# Designing a minibinder against a glutaredoxin-like protein

The target is a glutaredoxin-like protein from Boreoeutheria.

Target sequence: MLWFQGNSMQLARSSLGLFLINCSASKTTLPVLTLFTKDPCPLCGKAKEVLKPYKNRFILQEVNVTLPENSAWYERYKFDIPVFHLCGQFLMMHRENTSKLEKQLLKLEQQSTGG

Starting binder: DRELRRIRRRAKRLLRGQGLKLIAKRYDDDEAGVVAYRYDENGRVDLQMVLFYDLNKRRFTEVYPYNQ

A model of the two together, with the target as the first chain:
Amino acid sequence: MLWFQGNSMQLARSSLGLFLINCSASKTTLPVLTLFTKDPCPLCGKAKEVLKPYKNRFILQEVNVTLPENSAWYERYKFDIPVFHLCGQFLMMHRENTSKLEKQLLKLEQQSTGG
Amino acid sequence: DRELRRIRRRAKRLLRGQGLKLIAKRYDDDEAGVVAYRYDENGRVDLQMVLFYDLNKRRFTEVYPYNQ
């Protein structure tokens, strides 16, 4: 298990497994937006379409909770799909909220440039 | 808390006769929703729709189906 602190790429262990977390926003590194999906999920498809203008400001990681290896995520989010985490932290559920996403992206981007 | 119970009750009236179970959730200060679901033959949650609710206007605004 590896844990690195700072404004670079991070790996984190949680009770739900190990996954990529990046909380830096620069030209060479982008924060990770995690979308928890299911099959079928029309709302997940709509959410990705609405977020398309922001695609160059984050890396999209999809976690399909209907897959057997993701059963812990299913138990956590089965009523809430689609769910979004930014940098491994809960951001929003059921539908995209571009205002919340924009606010958090600007905060991360300002930290990278000012910092 | 009591507002979510009221919102759920209103959704139950809108969806009566369809045999769906309901959960009300608050998303933020401006929006809530009611998830309508049932259990499939394997006991897993089978999401049917979400009724979005505007907390400021105090009305349902949108129905999003989870189509097959």
């Amino acid at each position: 298990m590896l844990w690195f602190q700072g404004n670079s790429m991070q790996l984190a262990r949680s009770s739900l497994g190990l996954f990529l977390i990046n909380c830096s926003a620069s030209k060479t590194t982008l924060p990770v937006l995690t979308l928890f999906t299911k099959d079928p999920c029309p709302l997940c498809g709509k959410a990705k379409e609405v977020l398309k203008p922001y695609k160059n400001r984050f890396i999209l990681q999809e976690v399909n909770v209907t897959l057997p290896e993701n059963s812990a995520w299913y138990e956590r989010y089965k009523f809430d799909i689609p769910v979004f985490h930014l940098c491994g932290q809960f951001l929003m559920m059921h539908r995209e909220n571009t205002s919340k996403l924009e606010k958090q992206l600007l905060k991360l981007e300002q930290q990278s440039t000012g910092g | 808390d009591r507002e979510l119970r009221r919102i759920r009750r209103r959704a139950k009236r809108l969806l009566r006769g369809q045999g769906l179970k309901l959960i009300a959730k608050r998303y933020d200060d401006d929006e809530a929703g009611v998830v309508a679901y049932r259990y499939d033959e394997n006991g897993r949650v089978d999401l049917q729709m979400v009724l979005f609710y505007d907390l400021n206007k105090r009305r349902f605004t949108e129905v999003y189906p989870y189509n097959q």

Every structure and binding effect described here is computed, not measured.

## Trial 1

Problem: Does the Asp28→Arg/Val45→Ala binder show enhanced predicted affinity over the template, the best design so far?

Solution: No, comparable, so the starting binder remains the template. Binder residue 28 trades a salt bridge with target Lys100 for a hydrogen bond to the target's Glu96 backbone, near the like charge of target Arg95. Ala45 keeps the backbone hydrogen bond to target Tyr74 and contact with target Phe79, but loses target Lys78. Gains and losses may cancel.

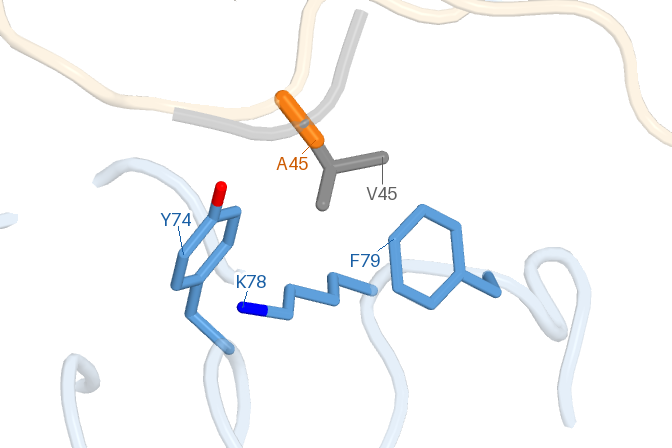
Val45→Ala beside target Tyr74, Lys78 and Phe79, with the old side chain gray, the new one orange and target residues blue. The close-ups each come from a single predicted structure, whose polar contacts are dashed; some don't hold up in repeat predictions, and the text doesn't count them.

## Trial 2

Problem: Say whether Val50→Leu/Glu62→Asp raises predicted binding.

Solution: It does, greatly, and this becomes the template. The longer Leu50 keeps valine's contact with target His94 and also reaches target Leu43, while Asp62 preserves the salt bridge to target Arg95. Binder Glu31 now rests against that arginine, and binder Asp28 loses its salt bridge. Added hydrophobic burial is a plausible cause, though this trial cannot separate the substitutions.

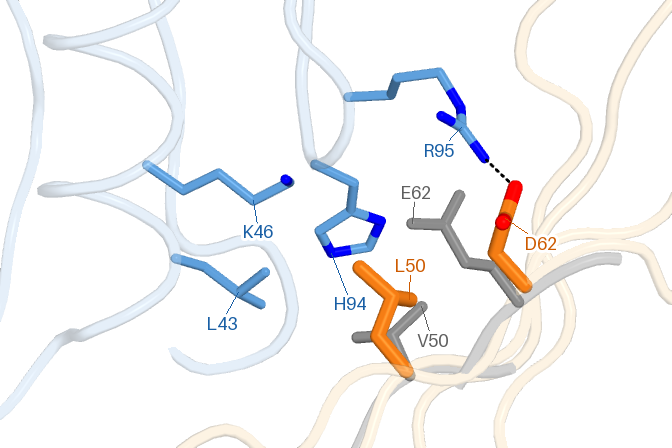
Val50→Leu/Glu62→Asp with target Leu43, Lys46, His94 and Arg95.

## Trial 3

Problem: Following Tyr64→Phe, how does the binder compare with the template in predicted binding?

Solution: It is expected to bind comparably, and Tyr64 stays. Either ring lies against target Leu43 and Lys46, suggesting that the hydroxyl adds little.

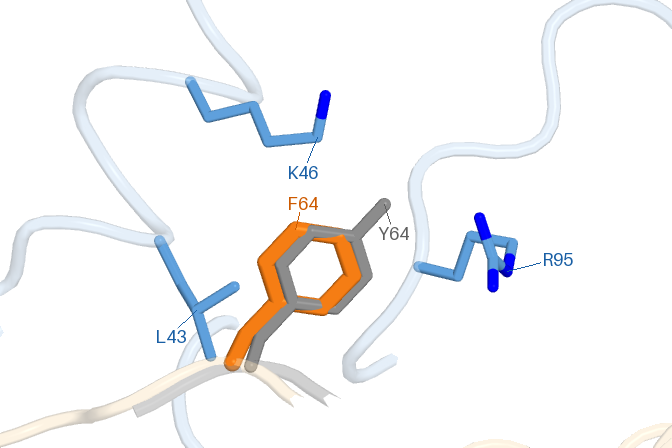
Tyr64→Phe with target Leu43, Lys46 and Arg95.

## Trial 4

Problem: Is the Arg44→Val/Tyr66→Asp variant predicted to hold onto the target as well as the template does?

Solution: No, less well. Val44 still touches target Tyr74. Asp66 forms a salt bridge with target Lys46, but gives up tyrosine's packing against target Leu43 and its hydrogen bond to the target's Ile81 backbone. The charge pair may be poor compensation, although either substitution could be responsible.

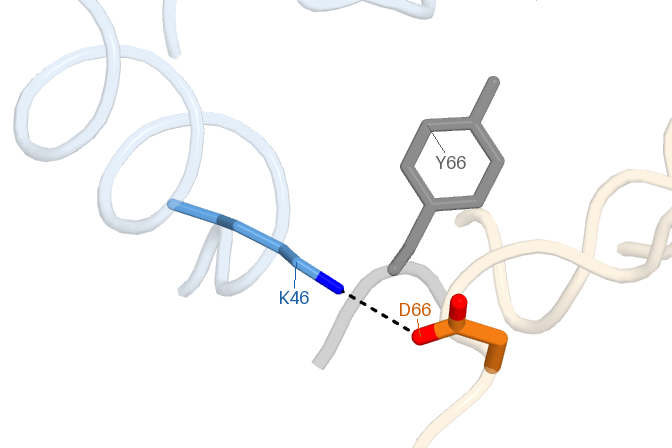
Tyr66→Asp near target Lys46, with the old binder overlaid on the new pose.

## Trial 5

Problem: Does the Val45→Ile/Tyr64→Leu variant outperform the template in modelled binding?

Solution: No, it underperforms badly. Ile45 keeps all of valine's contacts. Leu64 leaves target Leu43 and Lys46 for target Arg95, and binder Leu50 also loses target Leu43. Extra bulk at 45 or the shift at 64 could be at fault.

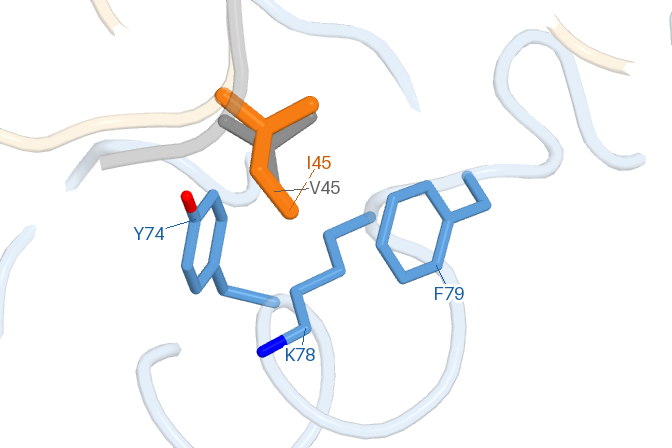
Val45→Ile with target Tyr74, Lys78 and Phe79.

## Trial 6

Problem: Does the Tyr37→Ile variant show enhanced computed affinity over the template?

Solution: No, sharply diminished. Binder Tyr37 lies against target Phe79, whereas the prediction cannot place the isoleucine variant reliably. A broad aromatic face probably suits that phenylalanine better than a short, branched chain, but the new contacts are unknown.

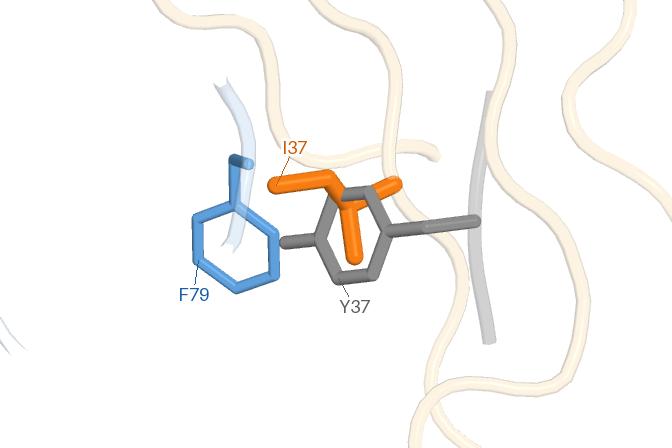
Tyr37→Ile with target Phe79.

## Trial 7

Problem: Say whether Tyr27→Leu raises predicted binding.

Solution: It doesn't; predicted binding is flat, and Tyr27 stays. Leucine still covers target Met93 and His94 but cannot hydrogen-bond to the histidine, which gains a hydrogen bond from binder Tyr66 and contact with binder Val35. The original bond appears dispensable or replaceable.

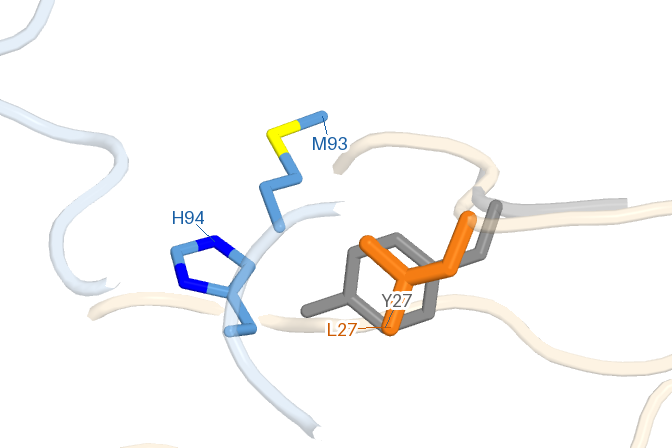
Tyr27→Leu with target Met93 and His94.

## Trial 8

Problem: Following Tyr27→Met/Arg44→Val, how does modelled binding compare with the template's?

Solution: It is worse. Met27 retains contact with target Met93 and His94 without the hydrogen bond, while Val44 only grazes target Tyr74. Because leucine is tolerated at 27, suspicion falls on the short Val44, though it is not tested alone.

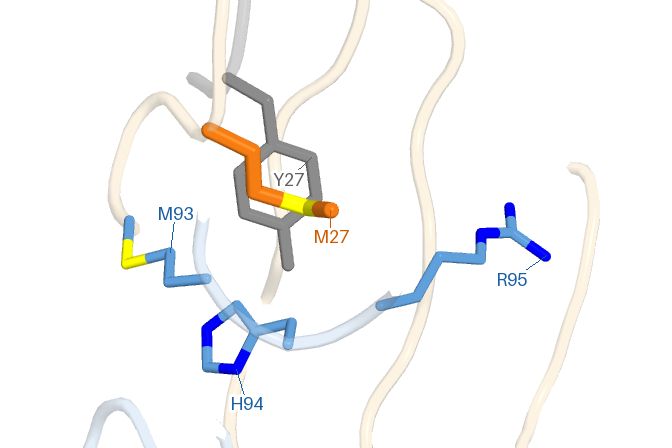
Tyr27→Met with target Met93, His94 and Arg95.

## Trial 9

Problem: Is the Leu50→Val variant expected to hold onto the target as well as before?

Solution: No, far less well. Valine keeps target His94 but falls short of target Leu43, and binder Glu31 no longer rests against target Arg95. Since Asp62 is still present, this reversal isolates position 50 and points to leucine as the main source of the gain in trial 2.

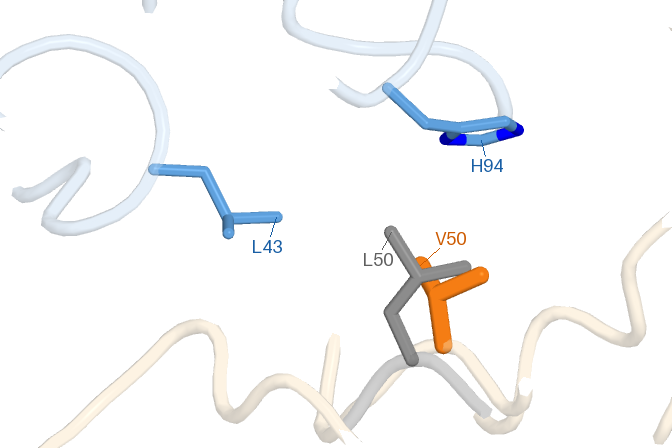
Leu50→Val with target Leu43 and His94.

## Trial 10

Problem: Does the Ile23→Leu variant outperform the template in predicted binding?

Solution: No, it underperforms by a wide margin. Both isomers touch target Phe79. Binder Glu31 loses its packing against target Arg95, but that also happens harmlessly in trial 7. The contacts do not explain the drop; isoleucine's branching near the backbone may better suit this strand.

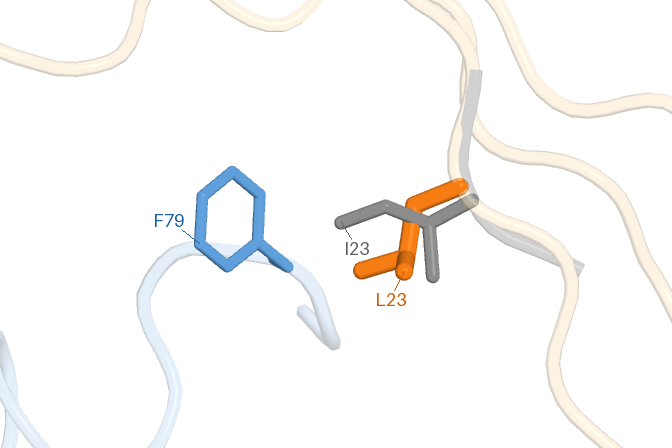
Ile23→Leu with target Phe79.

## Trial 11

Problem: Does the Val45→Phe variant show enhanced predicted affinity over the template?

Solution: No, greatly diminished. Phe45 still meets target Lys78 and Phe79, but target Tyr74 loses both the backbone hydrogen bond from this position and its contact with binder Arg44. The large ring probably pushes this stretch of strand away from the target.

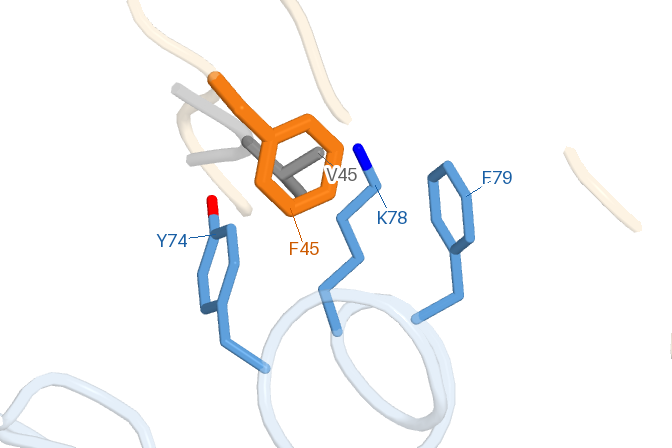
Val45→Phe with target Tyr74, Lys78 and Phe79.

## Trial 12

Problem: Say whether Asp28→Glu raises computed binding.

Solution: It doesn't; it lowers it. The template's Asp28 has no lasting target contact, while the longer glutamate forms a salt bridge with target Lys100. That gain leaves the decline unexplained, though exposed charge pairs often repay little of the cost of shedding water and immobilizing side chains.

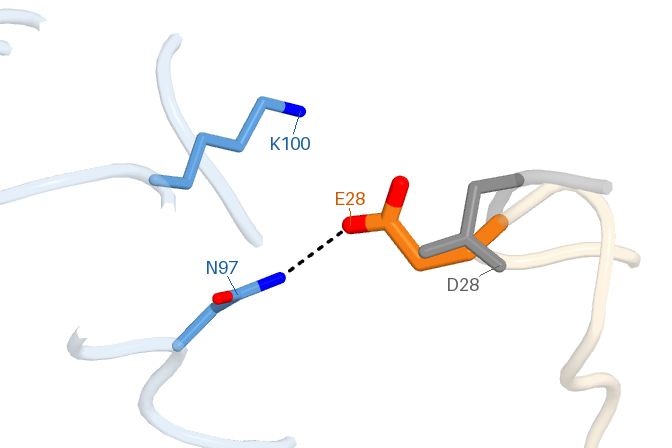
Asp28→Glu with target Asn97 and Lys100.

## Trial 13

Problem: Following Phe52→Trp, how does the binder compare with the template in predicted binding?

Solution: It fares much worse. Both rings contact target His94 and Arg95, but their neighbors rearrange. Binder Tyr64 gains packing and a hydrogen bond with that arginine, binder Glu31 stops packing against it, and binder Leu50 loses target Leu43. The larger indole may crowd this patch.

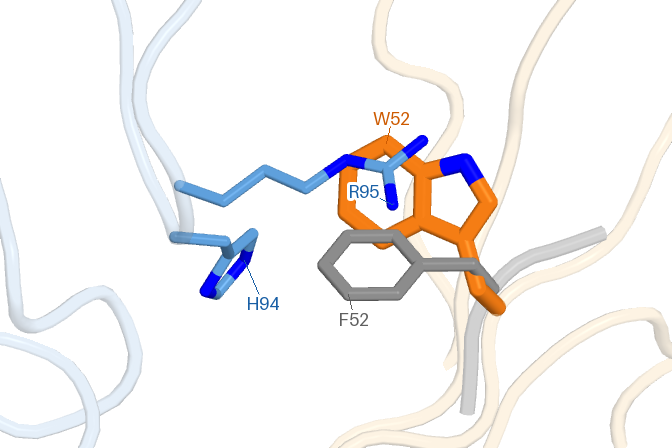
Phe52→Trp with target His94 and Arg95.

## Trial 14

Problem: Is the Leu50→His variant predicted to hold onto the target as well as before?

Solution: No, less well. Like valine, histidine keeps target His94 and loses target Leu43. Together, these variants suggest that position 50 benefits from both reach and hydrophobicity: valine is short, and histidine is polar.

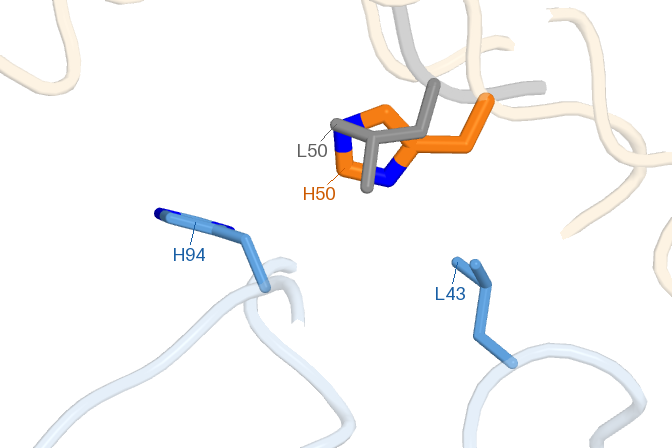
Leu50→His with target Leu43 and His94.

## Trial 15

Problem: Does the Tyr64→Val variant outperform the template in modelled binding?

Solution: Yes, and it becomes the template. Tyrosine lies against target Leu43 and Lys46, whereas valine merely brushes the leucine. Binder Leu47 gains contact with target Phe79, while binder Leu50 loses target Leu43, so that last contact is evidently not essential. The contacts do not readily explain the improvement; valine's preference for strands may help.

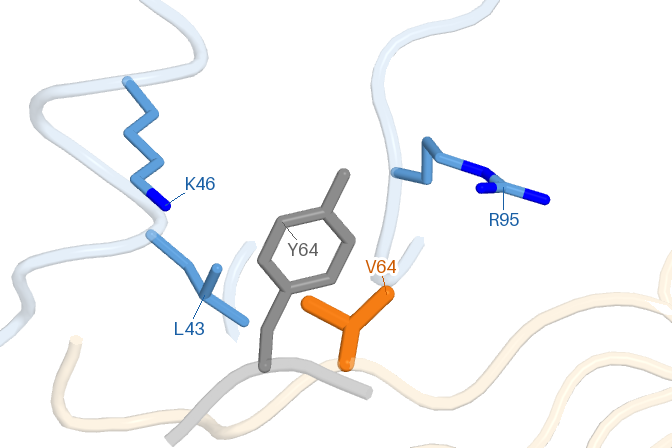
Tyr64→Val with target Leu43, Lys46 and Arg95.

## Trial 16

Problem: Does the Glu41→Lys variant show enhanced predicted affinity over the template?

Solution: No, comparable, and Glu41 stays. Neither side chain in this binder loop makes lasting contact with the target, which probably explains why reversing the charge matters so little.

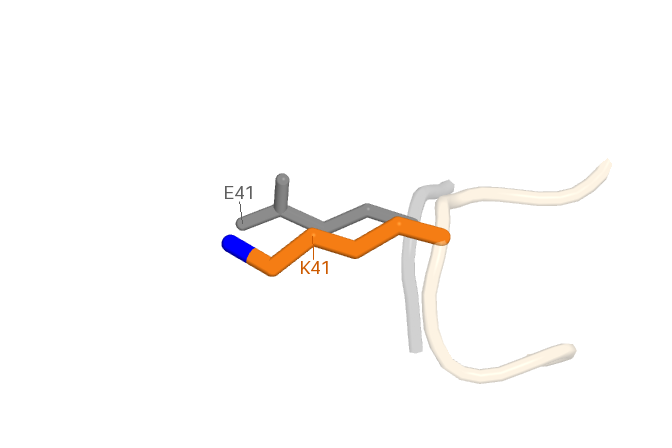
Glu41→Lys, with no target residue near enough to draw.

## Trial 17

Problem: Say whether Tyr27→Val/Phe52→Ala raises predicted binding.

Solution: It doesn't; the prediction is flat, and neither substitution is kept. Val27 touches target Met93 and His94 without the hydrogen bond, and Ala52 scarcely reaches target Arg95. New contacts may compensate: binder Asp28, Val35 and Leu50 settle against target Lys100, His94 and Arg95, respectively.

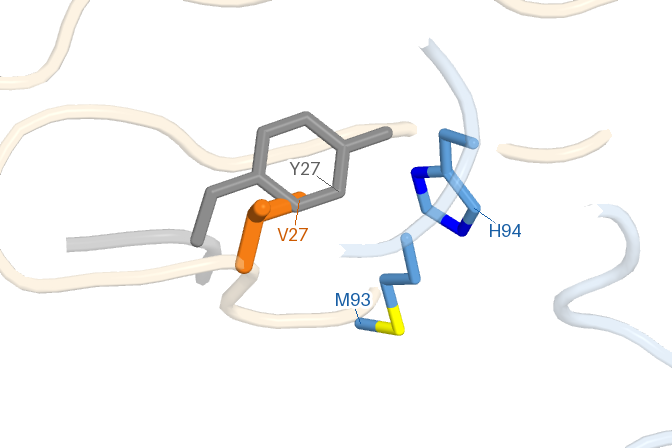
Tyr27→Val with target Met93 and His94.

## Trial 18

Problem: Following Arg44→Trp, how does computed binding compare with the template's?

Solution: It is better, and the substitution is kept. Both side chains lie against target Tyr74, so no new partner accounts for the gain. A broad, rigid indole plausibly covers the tyrosine ring better than a flexible arginine does.

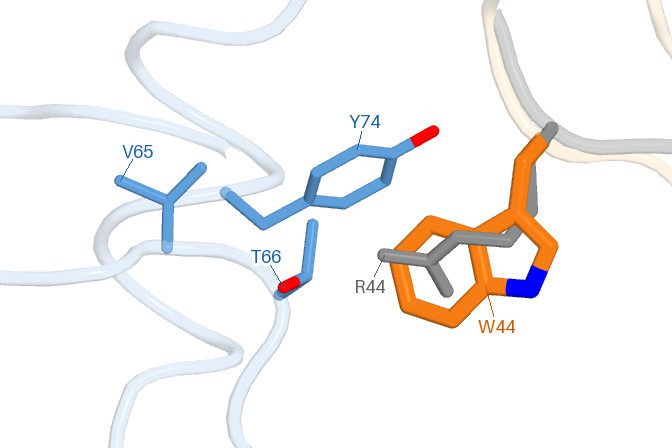
Arg44→Trp with target Val65, Thr66 and Tyr74.

## What the target wants from a binder

The best design carries Arg44→Trp/Val50→Leu/Glu62→Asp/Tyr64→Val. It is predicted to bind far better than the starting binder, with a confidently modelled interface.

Final binder: DRELRRIRRRAKRLLRGQGLKLIAKRYDDDEAGVVAYRYDENGWVDLQMLLFYDLNKRRFTDVVPYNQ

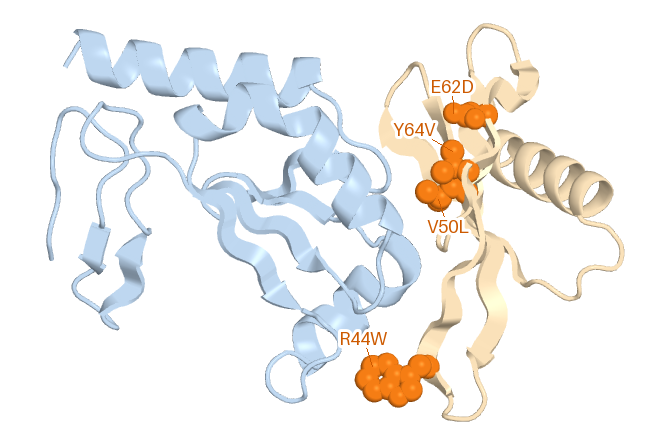
The final complex, with the target pale blue, the binder pale orange and side chains that differ from the start as orange spheres.

Around target Tyr74 and Phe79, the predictions favor closely fitted hydrophobic and aromatic side chains: isoleucine at binder position 23, tyrosine at 37, tryptophan at 44, and a small residue such as valine at 45 that preserves the backbone hydrogen bond. Binder Leu47 completes this patch.

Around target His94 and Arg95, they favor leucine at binder position 50, with binder Glu31 and Asp62 supplying salt bridges to the arginine. Binder position 27 tolerates leucine, and 27 and 52 can shrink together. Valine is preferred to tyrosine at binder position 64, despite touching less. Binder Tyr66, which meets target Leu43 and the target's Ile81 backbone, seems worth keeping, although it is never changed alone.

The predictions argue against oversized rings at binder positions 45 and 52, leucine at 23, isoleucine at 37, and valine or histidine at 50. They also give no reason to chase extra salt bridges, since neither Glu28 nor Asp66 in the binder comes with better predicted binding.